The surface this nanobody covers is a mostly helical patch on a non-specific lipid-transfer protein from Dioscorea cayennensis subsp. rotundata, where small and hydrophobic side chains sit alongside polar and acidic ones.

Target sequence: MKTNIVTTKTTICTLLLLLLFSTSLHLSSAAATVTCNTITTEAAPCLGFITGKVPRPPAACCTGLKQIVKSGTTVTARRAICQCMKNAIKEFPGVKEKFLSQLPKACHVSVSFPISSHTNCNKVH

Starting nanobody: QVQLVESGGGLVQPGGRLRLSCAASGFTGFVLEYQWYRQSPGTERELVAAINLAETKIDYGDSVKGRFTISRDNAKTTVYLEMNSLKPEDTATYYCSARTPRGTYWGRGTQVTVSS

Backbone model:
């Protein structure tokens, strides 16, 4: 009689399905955090630096940039971030490419694409 | 497609508390500042609180300092106004607004009534 073996396998399978269901709900909740509103809000403190009004990025700028980079967990997310930033930069008068190019180094942040009004976001990996 | 949707208004007794929410969506460029304004019939619209994102500043109207708090959620998509120690003089329609390089966008407002 092998009822214990079958019961154990059924119980393990049920627990695995519950765990997968739980992680799916968790991942769905996290996916709501990458929007252009969120990205440009996090980057707004950088405006004084990238327009040349202040000589260094404020702490809030660098914190926001780090959060933006952290939210880029997939190629699709990184391309969306790239496009949001590019469009926002193009729309804002007085942004200088010179200061944009300095921003990652000034904040000690590694970015997967150039922060520029000219970046080809479709080539971001 | 830009939207600002206020909620959380209602009727409350003097000394009571309310929390207003403003759900922001559809913005693709920089938002420089989110604001709460209020207006009673026959008066000018008055600034209640502002959070300036570009300058990292928070300001309050004199009549609400120490009683009201402006804040945002972790996802940066909702702006809050925490209202404590409410007075009849706080009765108004409360509006959320967003200042951008293209202009200022307004929600439709939510009514707050403070009455016995």
């Amino acid at each position: 009689m092998k009822t214990n073996i079958v019961t154990t396998k059924t119980t393990i399978c049920t627990l695995l399905l519950l765990l997968l269901f739980s992680t799916s709900l968790h991942l769905s909740s996290a996916a709501a955090t990458v929007t252009c509103n969120t990205i440009t809000t996090e980057a707004a403190p950088c405006l004084g630096f990238i327009t040349g009004k202040v000589p260094r990025p404020p702490a809030a700028c660098c914190t926001g940039l780090k959060q933006i980079v952290k939210s880029g967990t997939t190629v699709t997310a990184r391309r969306a971030i790239c496009q949001c930033m590019k469009n926002a930069i193009k729309e804002f008068p007085g942004v200088k490419e010179k200061f944009l190019s300095q921003l990652p180094k000034a904040c000690h942040v590694s970015v997967s694409f150039p922060i520029s009004s000219h970046t080809n976001c479709n080539k971001v990996h | 497609q830009v939207q600002l949707v206020e909620s959380g208004g209602g009727l409350v007794q003097p000394g009571g508390r309310l929390r207003l929410s403003c759900a922001a969506s559809g913005f693709t460029g920089f938002v420089l500042e989110y604001q709460w304004y209020r207006q009673s019939p026959g008066t000018e619209r008055e600034l209640v609180a502002a959070i300036n994102l570009a300058e990292t500043k928070i300001d309050y109207g004199d009549s609400v300092k120490g009683r009201f708090t402006i804040s945002r959620d972790n996802a940066k998509t909702t702006v809050y106004l925490e209202m404590n120690s409410l007075k009849p003089e706080d009765t108004a329609t409360y509006y959320c607004s967003a200042r951008t390089p293209r202009g200022t966008y307004w929600g439709r407002g939510t009514q707050v009534t403070v009455s016995s």

Numbering runs sequentially along each chain, without an antibody scheme. Every structure and binding effect here is a computational prediction, and none is measured.

At the start, the binder's CDR1 supplies most contacts, reaching target residues from Cys36 to Leu47 as well as Ala88 and Phe92. CDR3 meets target Glu91 and Phe92, while CDR2 and the framework lie around target Thr38, Thr41 and Glu42. Each round changes the working design, meaning the best binder so far, and is judged against it.

Round 1 makes P101R in CDR3, which improves predicted affinity. The proline rests on target Phe92, while the longer arginine also reaches Pro93, plausibly covering more nonpolar surface with its aliphatic stem. In the framework, Thr77 settles against target Asn37 and Thr38, and binder Ala75 loses its backbone hydrogen bond to Thr38. The change is kept.

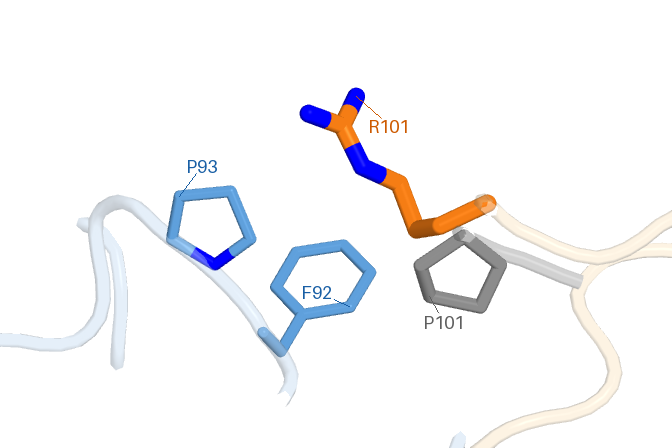
P101R beside target Phe92 and Pro93, with the old side chain gray, the new one orange and target residues blue. Only one of the repeated predictions is pictured each time, with dashes for its possible hydrogen bonds; the text counts only contacts that most of the models share.

In round 2, G29P/Y34F is computed to be strongly unfavorable. In CDR1, Gly29 makes a backbone hydrogen bond to target Thr40, and Tyr34 grazes target Asn37 and Thr41. The variant has no reliable placement and is dropped. Proline restricts the backbone and lacks an amide hydrogen, which may disturb the loop, though the lost tyrosine hydroxyl could also matter.

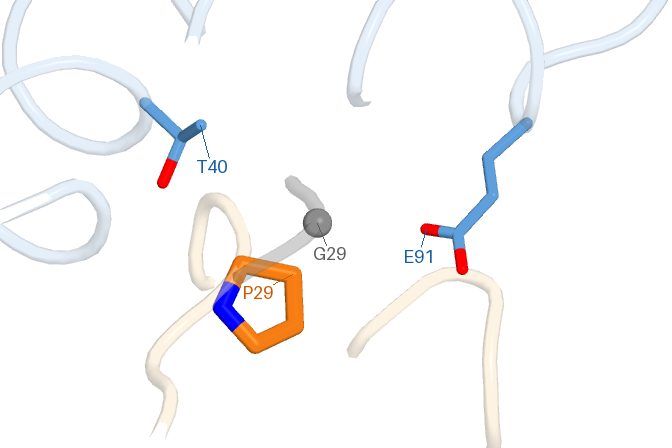
G29P overlaid on the earlier pose, near target Thr40 and Glu91.

Round 3, F27L/F30V, appears to impair modelled binding severely, leaving the binding position uncertain. Binder Phe27 lies against target Asn37 and shares a backbone hydrogen bond with it, while binder Phe30 nestles among target Thr40, Ala43, Ala44, Leu47, Ala88 and Phe92. Smaller aliphatic side chains probably cannot fill the same space, but the blame cannot be divided. Both rings stay.

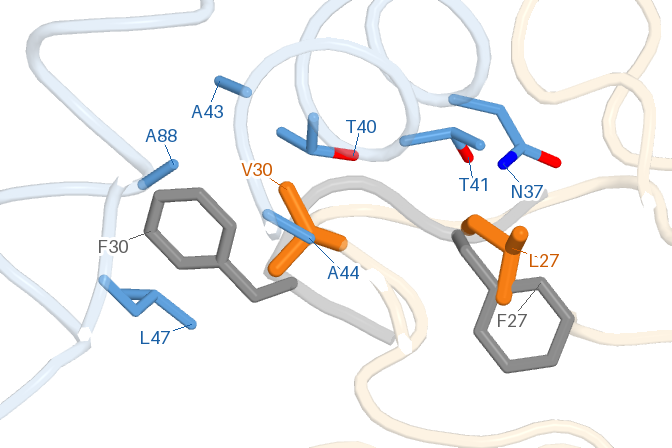
F27L/F30V on the earlier pose, with target residues including Asn37, Thr40 and Leu47.

Round 4, F30K alone, is likely a major setback, with no dependable complex predicted. This isolates position 30. Lysine would put a flexible, charged side chain into the largely nonpolar pocket that the ring fills, presumably at a high desolvation cost. The working design keeps Phe30.

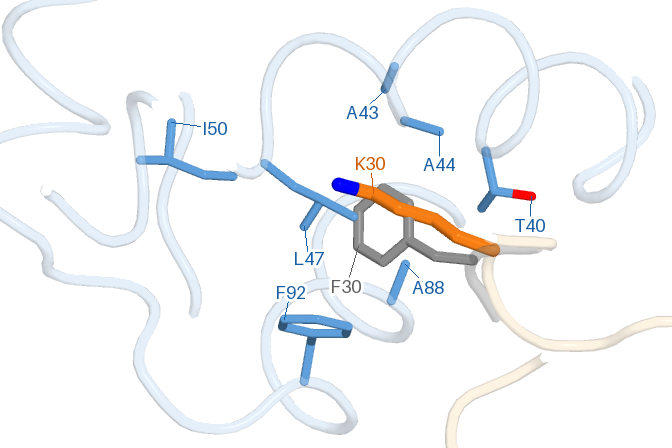
F30K on the earlier pose, among target residues including Ala43, Leu47, Ile50 and Phe92.

With G29Q/R101W/R102Y in round 5, the predicted association deteriorates sharply. Beforehand, binder Gly29 bonds to target Thr40, binder Arg101 covers target Phe92 and Pro93, and binder Arg102 forms a salt bridge with target Glu91. Swapping both positive charges for bulky rings may suit this acidic edge poorly, but no trustworthy pose is available to check that. The set is discarded.

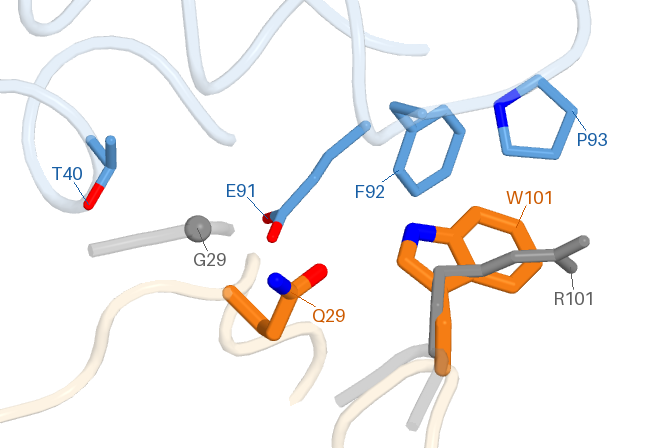
G29Q and R101W on the earlier pose, near target Thr40, Glu91, Phe92 and Pro93.

Round 6 brings G29H/L32W, which greatly weakens predicted affinity and is not kept. Both CDR1 side chains grow, one where glycine bonds to target Thr40 and the other where leucine leans on target Phe92. Crowding is a reasonable guess, although the variant cannot be placed well enough to show it.

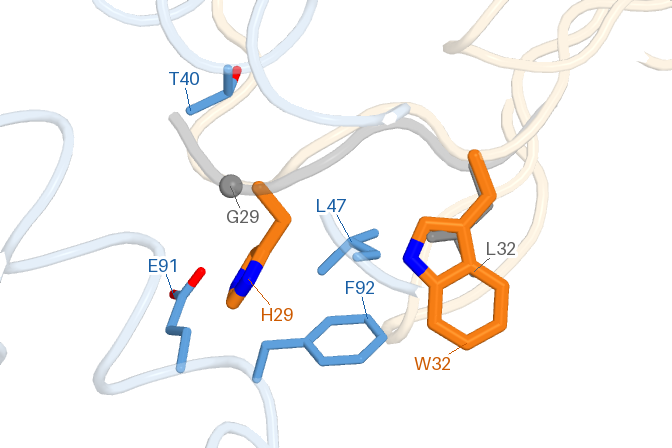
G29H/L32W on the earlier pose, near target Thr40, Leu47, Glu91 and Phe92.

In round 7, T28D/T56S comes out as highly unfavorable for modelled binding. Thr28 in CDR1 contacts target Cys36, and Thr56 in CDR2 contacts target Pro45. Both changes remove a methyl group near a nonpolar partner, and aspartate adds a charge, any of which might hurt. No convincing complex emerges, and the threonines stay.

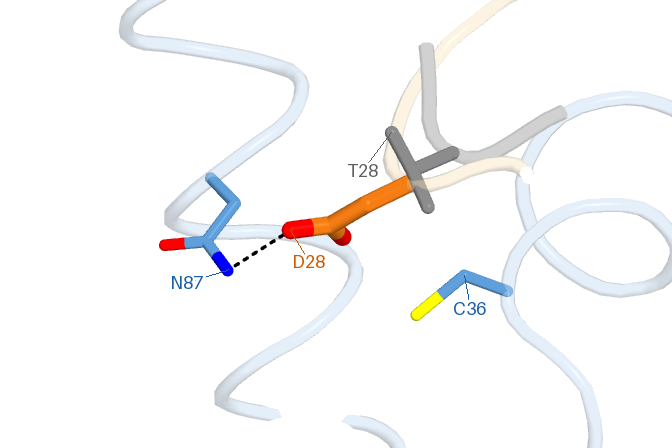
T28D beside target Cys36 and Asn87.

Round 8, L32F/A54P, appears to impair predicted binding badly. Binder Phe32 retains the leucine's contact with target Phe92 and adds Leu47. In CDR2, Ala54 skims target Ala44, Pro45 and Leu47, whereas proline presses on Leu47. These contacts do not explain the drop, though loop strain is possible. Neither change is kept.

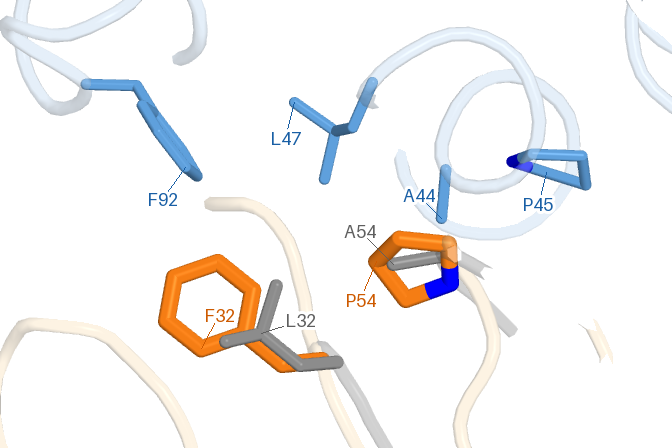
L32F/A54P with target Ala44, Pro45, Leu47 and Phe92.

Round 9, T28N/F30V, is likely a large setback, and the prediction finds no firm pose. Binder Thr28, against target Cys36, becomes more polar, and the pocket again loses its ring. Valine's small size is the natural suspect given rounds 3 and 4, but asparagine may contribute. The working design is unchanged.

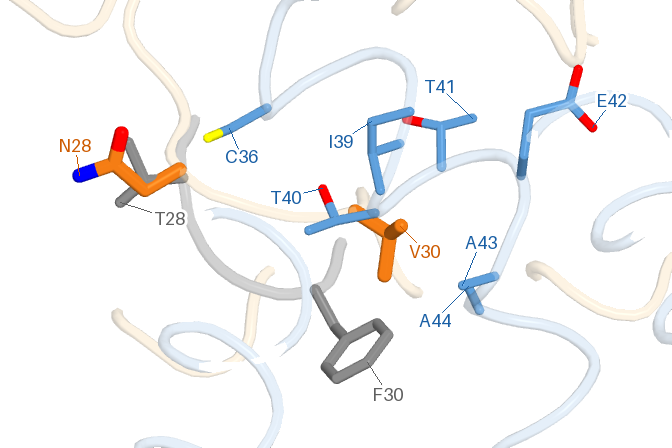
T28N/F30V on the earlier pose, with target residues including Cys36, Thr40 and Ala44.

With G29Y/A54V in round 10, the modelled association improves. Binder Val54 turns alanine's glancing contacts into real packing against target Leu47, a sensible hydrophobic match. Binder Tyr29 lies against target Glu91, in place of glycine's backbone bond to Thr40. Either could drive the gain, and position 29 evidently need not be glycine. Both are carried forward.

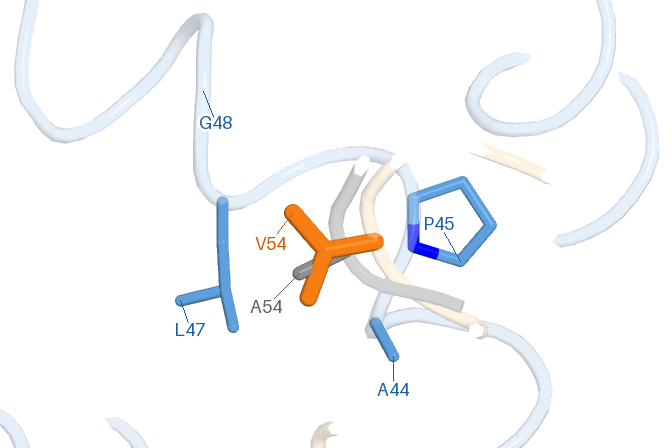
A54V beside target Ala44, Pro45, Leu47 and Gly48.

Round 11 makes T28S/E55D, which raises predicted affinity. Binder Thr28 sits against target Cys36, while serine only brushes Cys36, Thr40 and Ala88. Position 55 in CDR2 has no consistent target contact with either acid. The contacts offer no clear reason for the gain, but both changes join the working design.

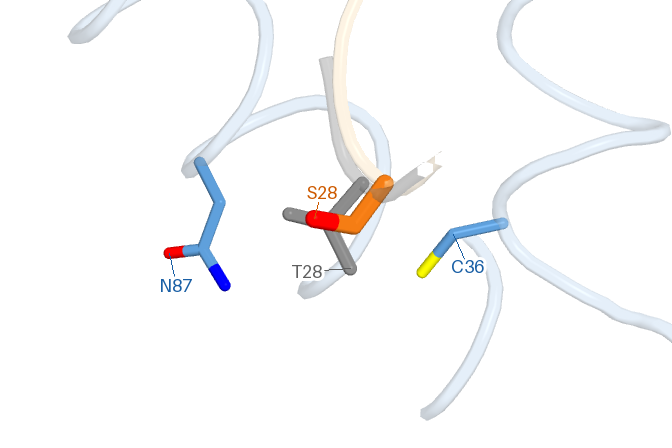
T28S beside target Cys36 and Asn87.

In round 12, T100P is computed to be unfavorable for binding. Neither threonine nor proline at this CDR3 position holds a target contact, yet the salt bridge to target Glu91 moves from binder Arg102 to Arg101. That suggests proline acts indirectly by reshaping the loop. The variant is set aside.

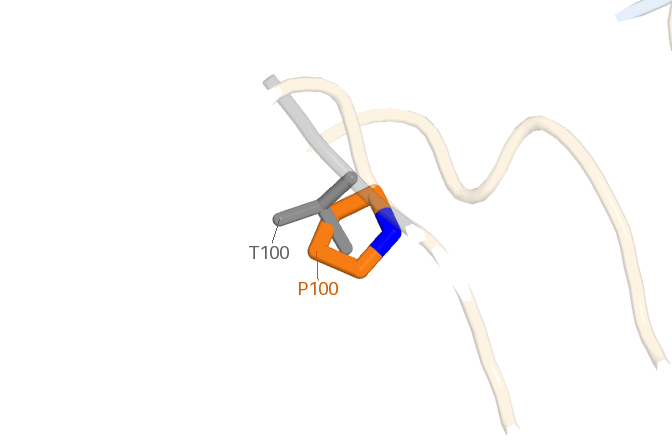
T100P in the binder, with no target residue near enough to draw.

Round 13, T56G/T104Q, appears to have essentially no effect on predicted binding. Glycine gives up binder Thr56's faint contact with target Ala60, and CDR3 position 104 makes no lasting contact before or after. Little changes at the interface, which fits the result, and the working design stays as it is.

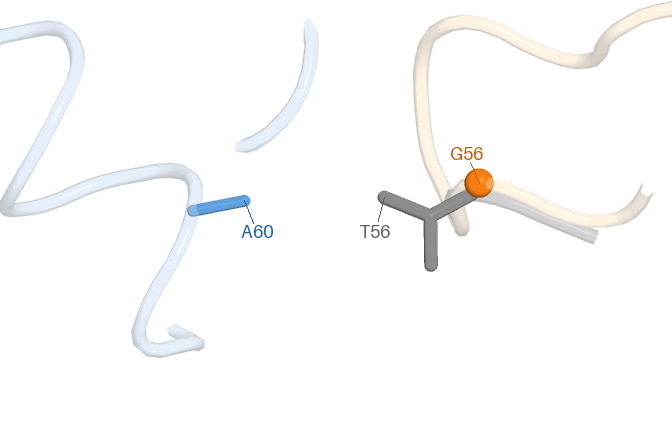
T56G near target Ala60.

Round 14, F27W/L53F/R101S, is predicted to be a serious setback. Binder Trp27 still touches target Asn37 but lacks the backbone hydrogen bonds Phe27 makes there. Binder Ser101 keeps target Phe92 and loses Pro93. In CDR2, position 53 goes from skimming target Ala44 and Pro45 to resting on Thr41, while framework Asn74 leaves target Glu42. The larger rings may be nudging the binder out of register, and all three changes are dropped.

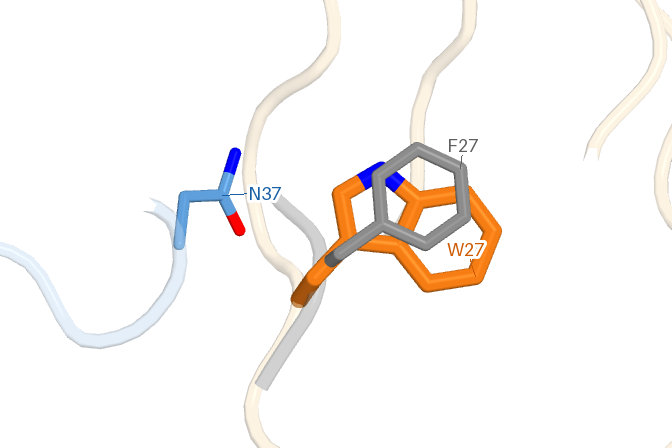
F27W beside target Asn37.

With V31I/T56G/T100P in round 15, the computed association seems to improve. Binder Ile31, like valine, only grazes target Ala44, and binder Gly56 and Pro100 hold no target contact. Elsewhere, binder Gly26 and Ala75 gain backbone hydrogen bonds to target Asn37 and Thr38 respectively, binder Ser28 closes onto target Cys36, and binder Arg102 loses its bridge to target Glu91.

All three are kept. Since T100P alone is predicted to hurt and T56G belongs to a neutral pair, V31I or the combination may be reseating the loops, but no variant separates those explanations.

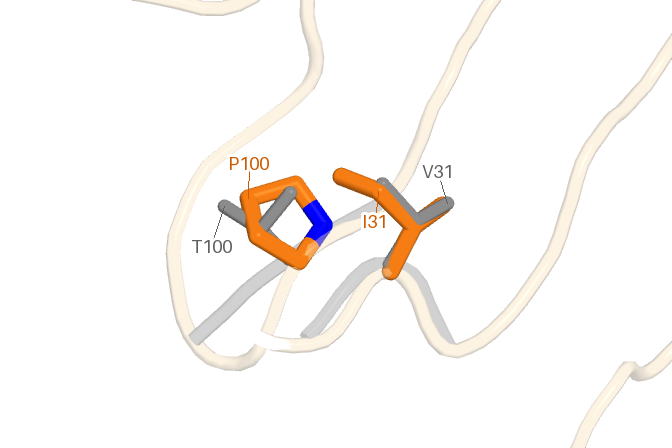
V31I and T100P, with no target residue near enough to draw.

Round 16 tries G26Y/Y29H/V54M, which sharply lowers expected affinity. Binder Tyr26 loses glycine's backbone bond to target Asn37 and scarcely reaches it. Binder His29 keeps the backbone bond to target Thr40 that Tyr29 by now makes, and adds contact with target Glu91. Methionine, like valine, meets target Leu47. The lost Asn37 bond is the most visible suspect, although it is not isolated. The set is rejected.

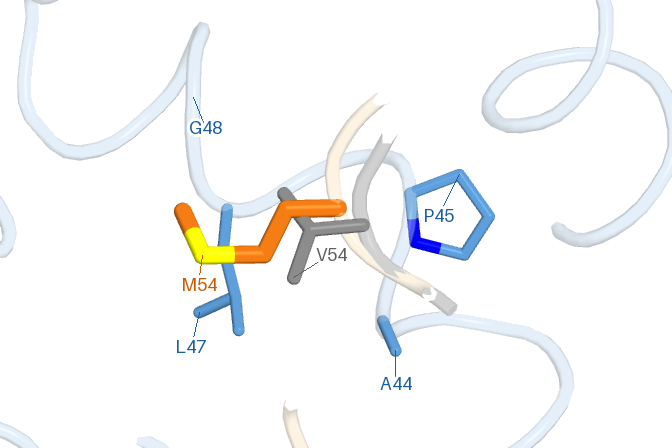
V54M beside target Ala44, Pro45, Leu47 and Gly48.

In round 17, F30W is modelled as strongly unfavorable. Tryptophan touches the same pocket residues as phenylalanine and adds a hydrogen bond to the backbone of target Ala88. Binder Tyr29 gains target Asn87 and Glu91, and binder Arg101 bonds to the Glu91 backbone. However, binder Gly26 loses its bond to target Asn37, and binder Phe27 loses its backbone pairing and packing there. The bigger ring seems to lever CDR1 away from Asn37, so Phe30 stays.

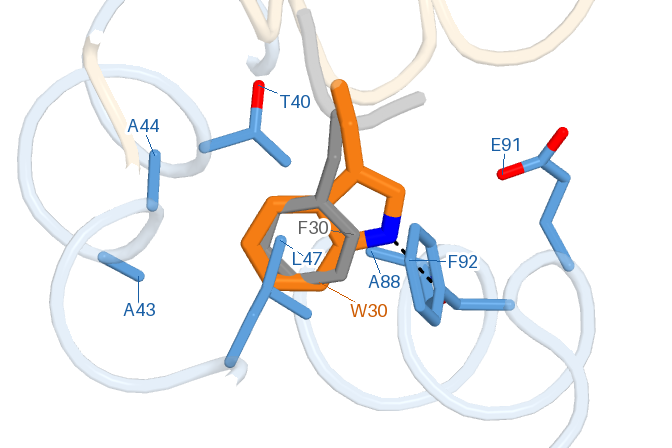
F30W among target Thr40, Ala43, Ala44, Leu47, Ala88, Glu91 and Phe92.

The best design overall comes from round 15 and carries T28S/G29Y/V31I/A54V/E55D/T56G/T100P/P101R. It is predicted to bind far better than the start, with a confidently modelled interface.

Final sequence: QVQLVESGGGLVQPGGRLRLSCAASGFSYFILEYQWYRQSPGTERELVAAINLVDGKIDYGDSVKGRFTISRDNAKTTVYLEMNSLKPEDTATYYCSARPRRGTYWGRGTQVTVSS

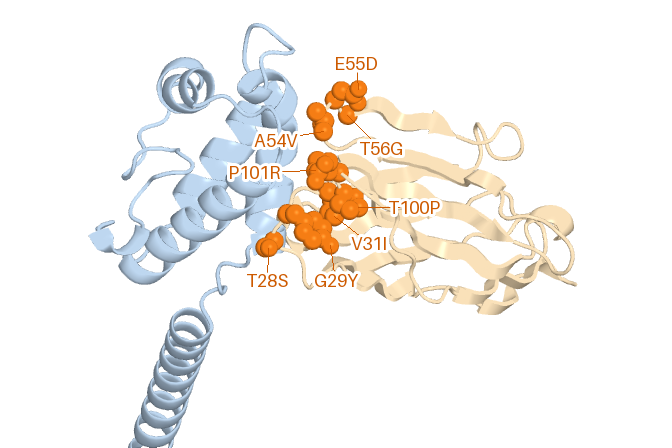
The final complex, with the target pale blue, the binder pale orange and side chains that differ from the start as orange spheres.

Against this target, the predictions chiefly favor phenylalanine at binder position 30, seated among target Thr40, Ala43, Ala44, Leu47, Ala88 and Phe92, together with backbone hydrogen bonds from binder Gly26 and Phe27 to target Asn37. Around that core they favor a small, neutral residue at 28 by target Cys36, modest aliphatic side chains at 32 and 54 for target Phe92 and Leu47, and a long arginine at 101 across target Phe92 and Pro93. Tyrosine is accepted at 29, and framework Asn74, Ala75 and Thr77 support the interface along the target's Asn37 to Glu42 stretch. The salt bridge to target Glu91 appears dispensable.

The predictions argue most directly against lysine or tryptophan at position 30. From combined changes only, they also disfavor valine there, replacing binder Gly26 or Phe27, and aromatic rings at 32. Extra contacts elsewhere do not appear to repay a loosened hold on target Asn37.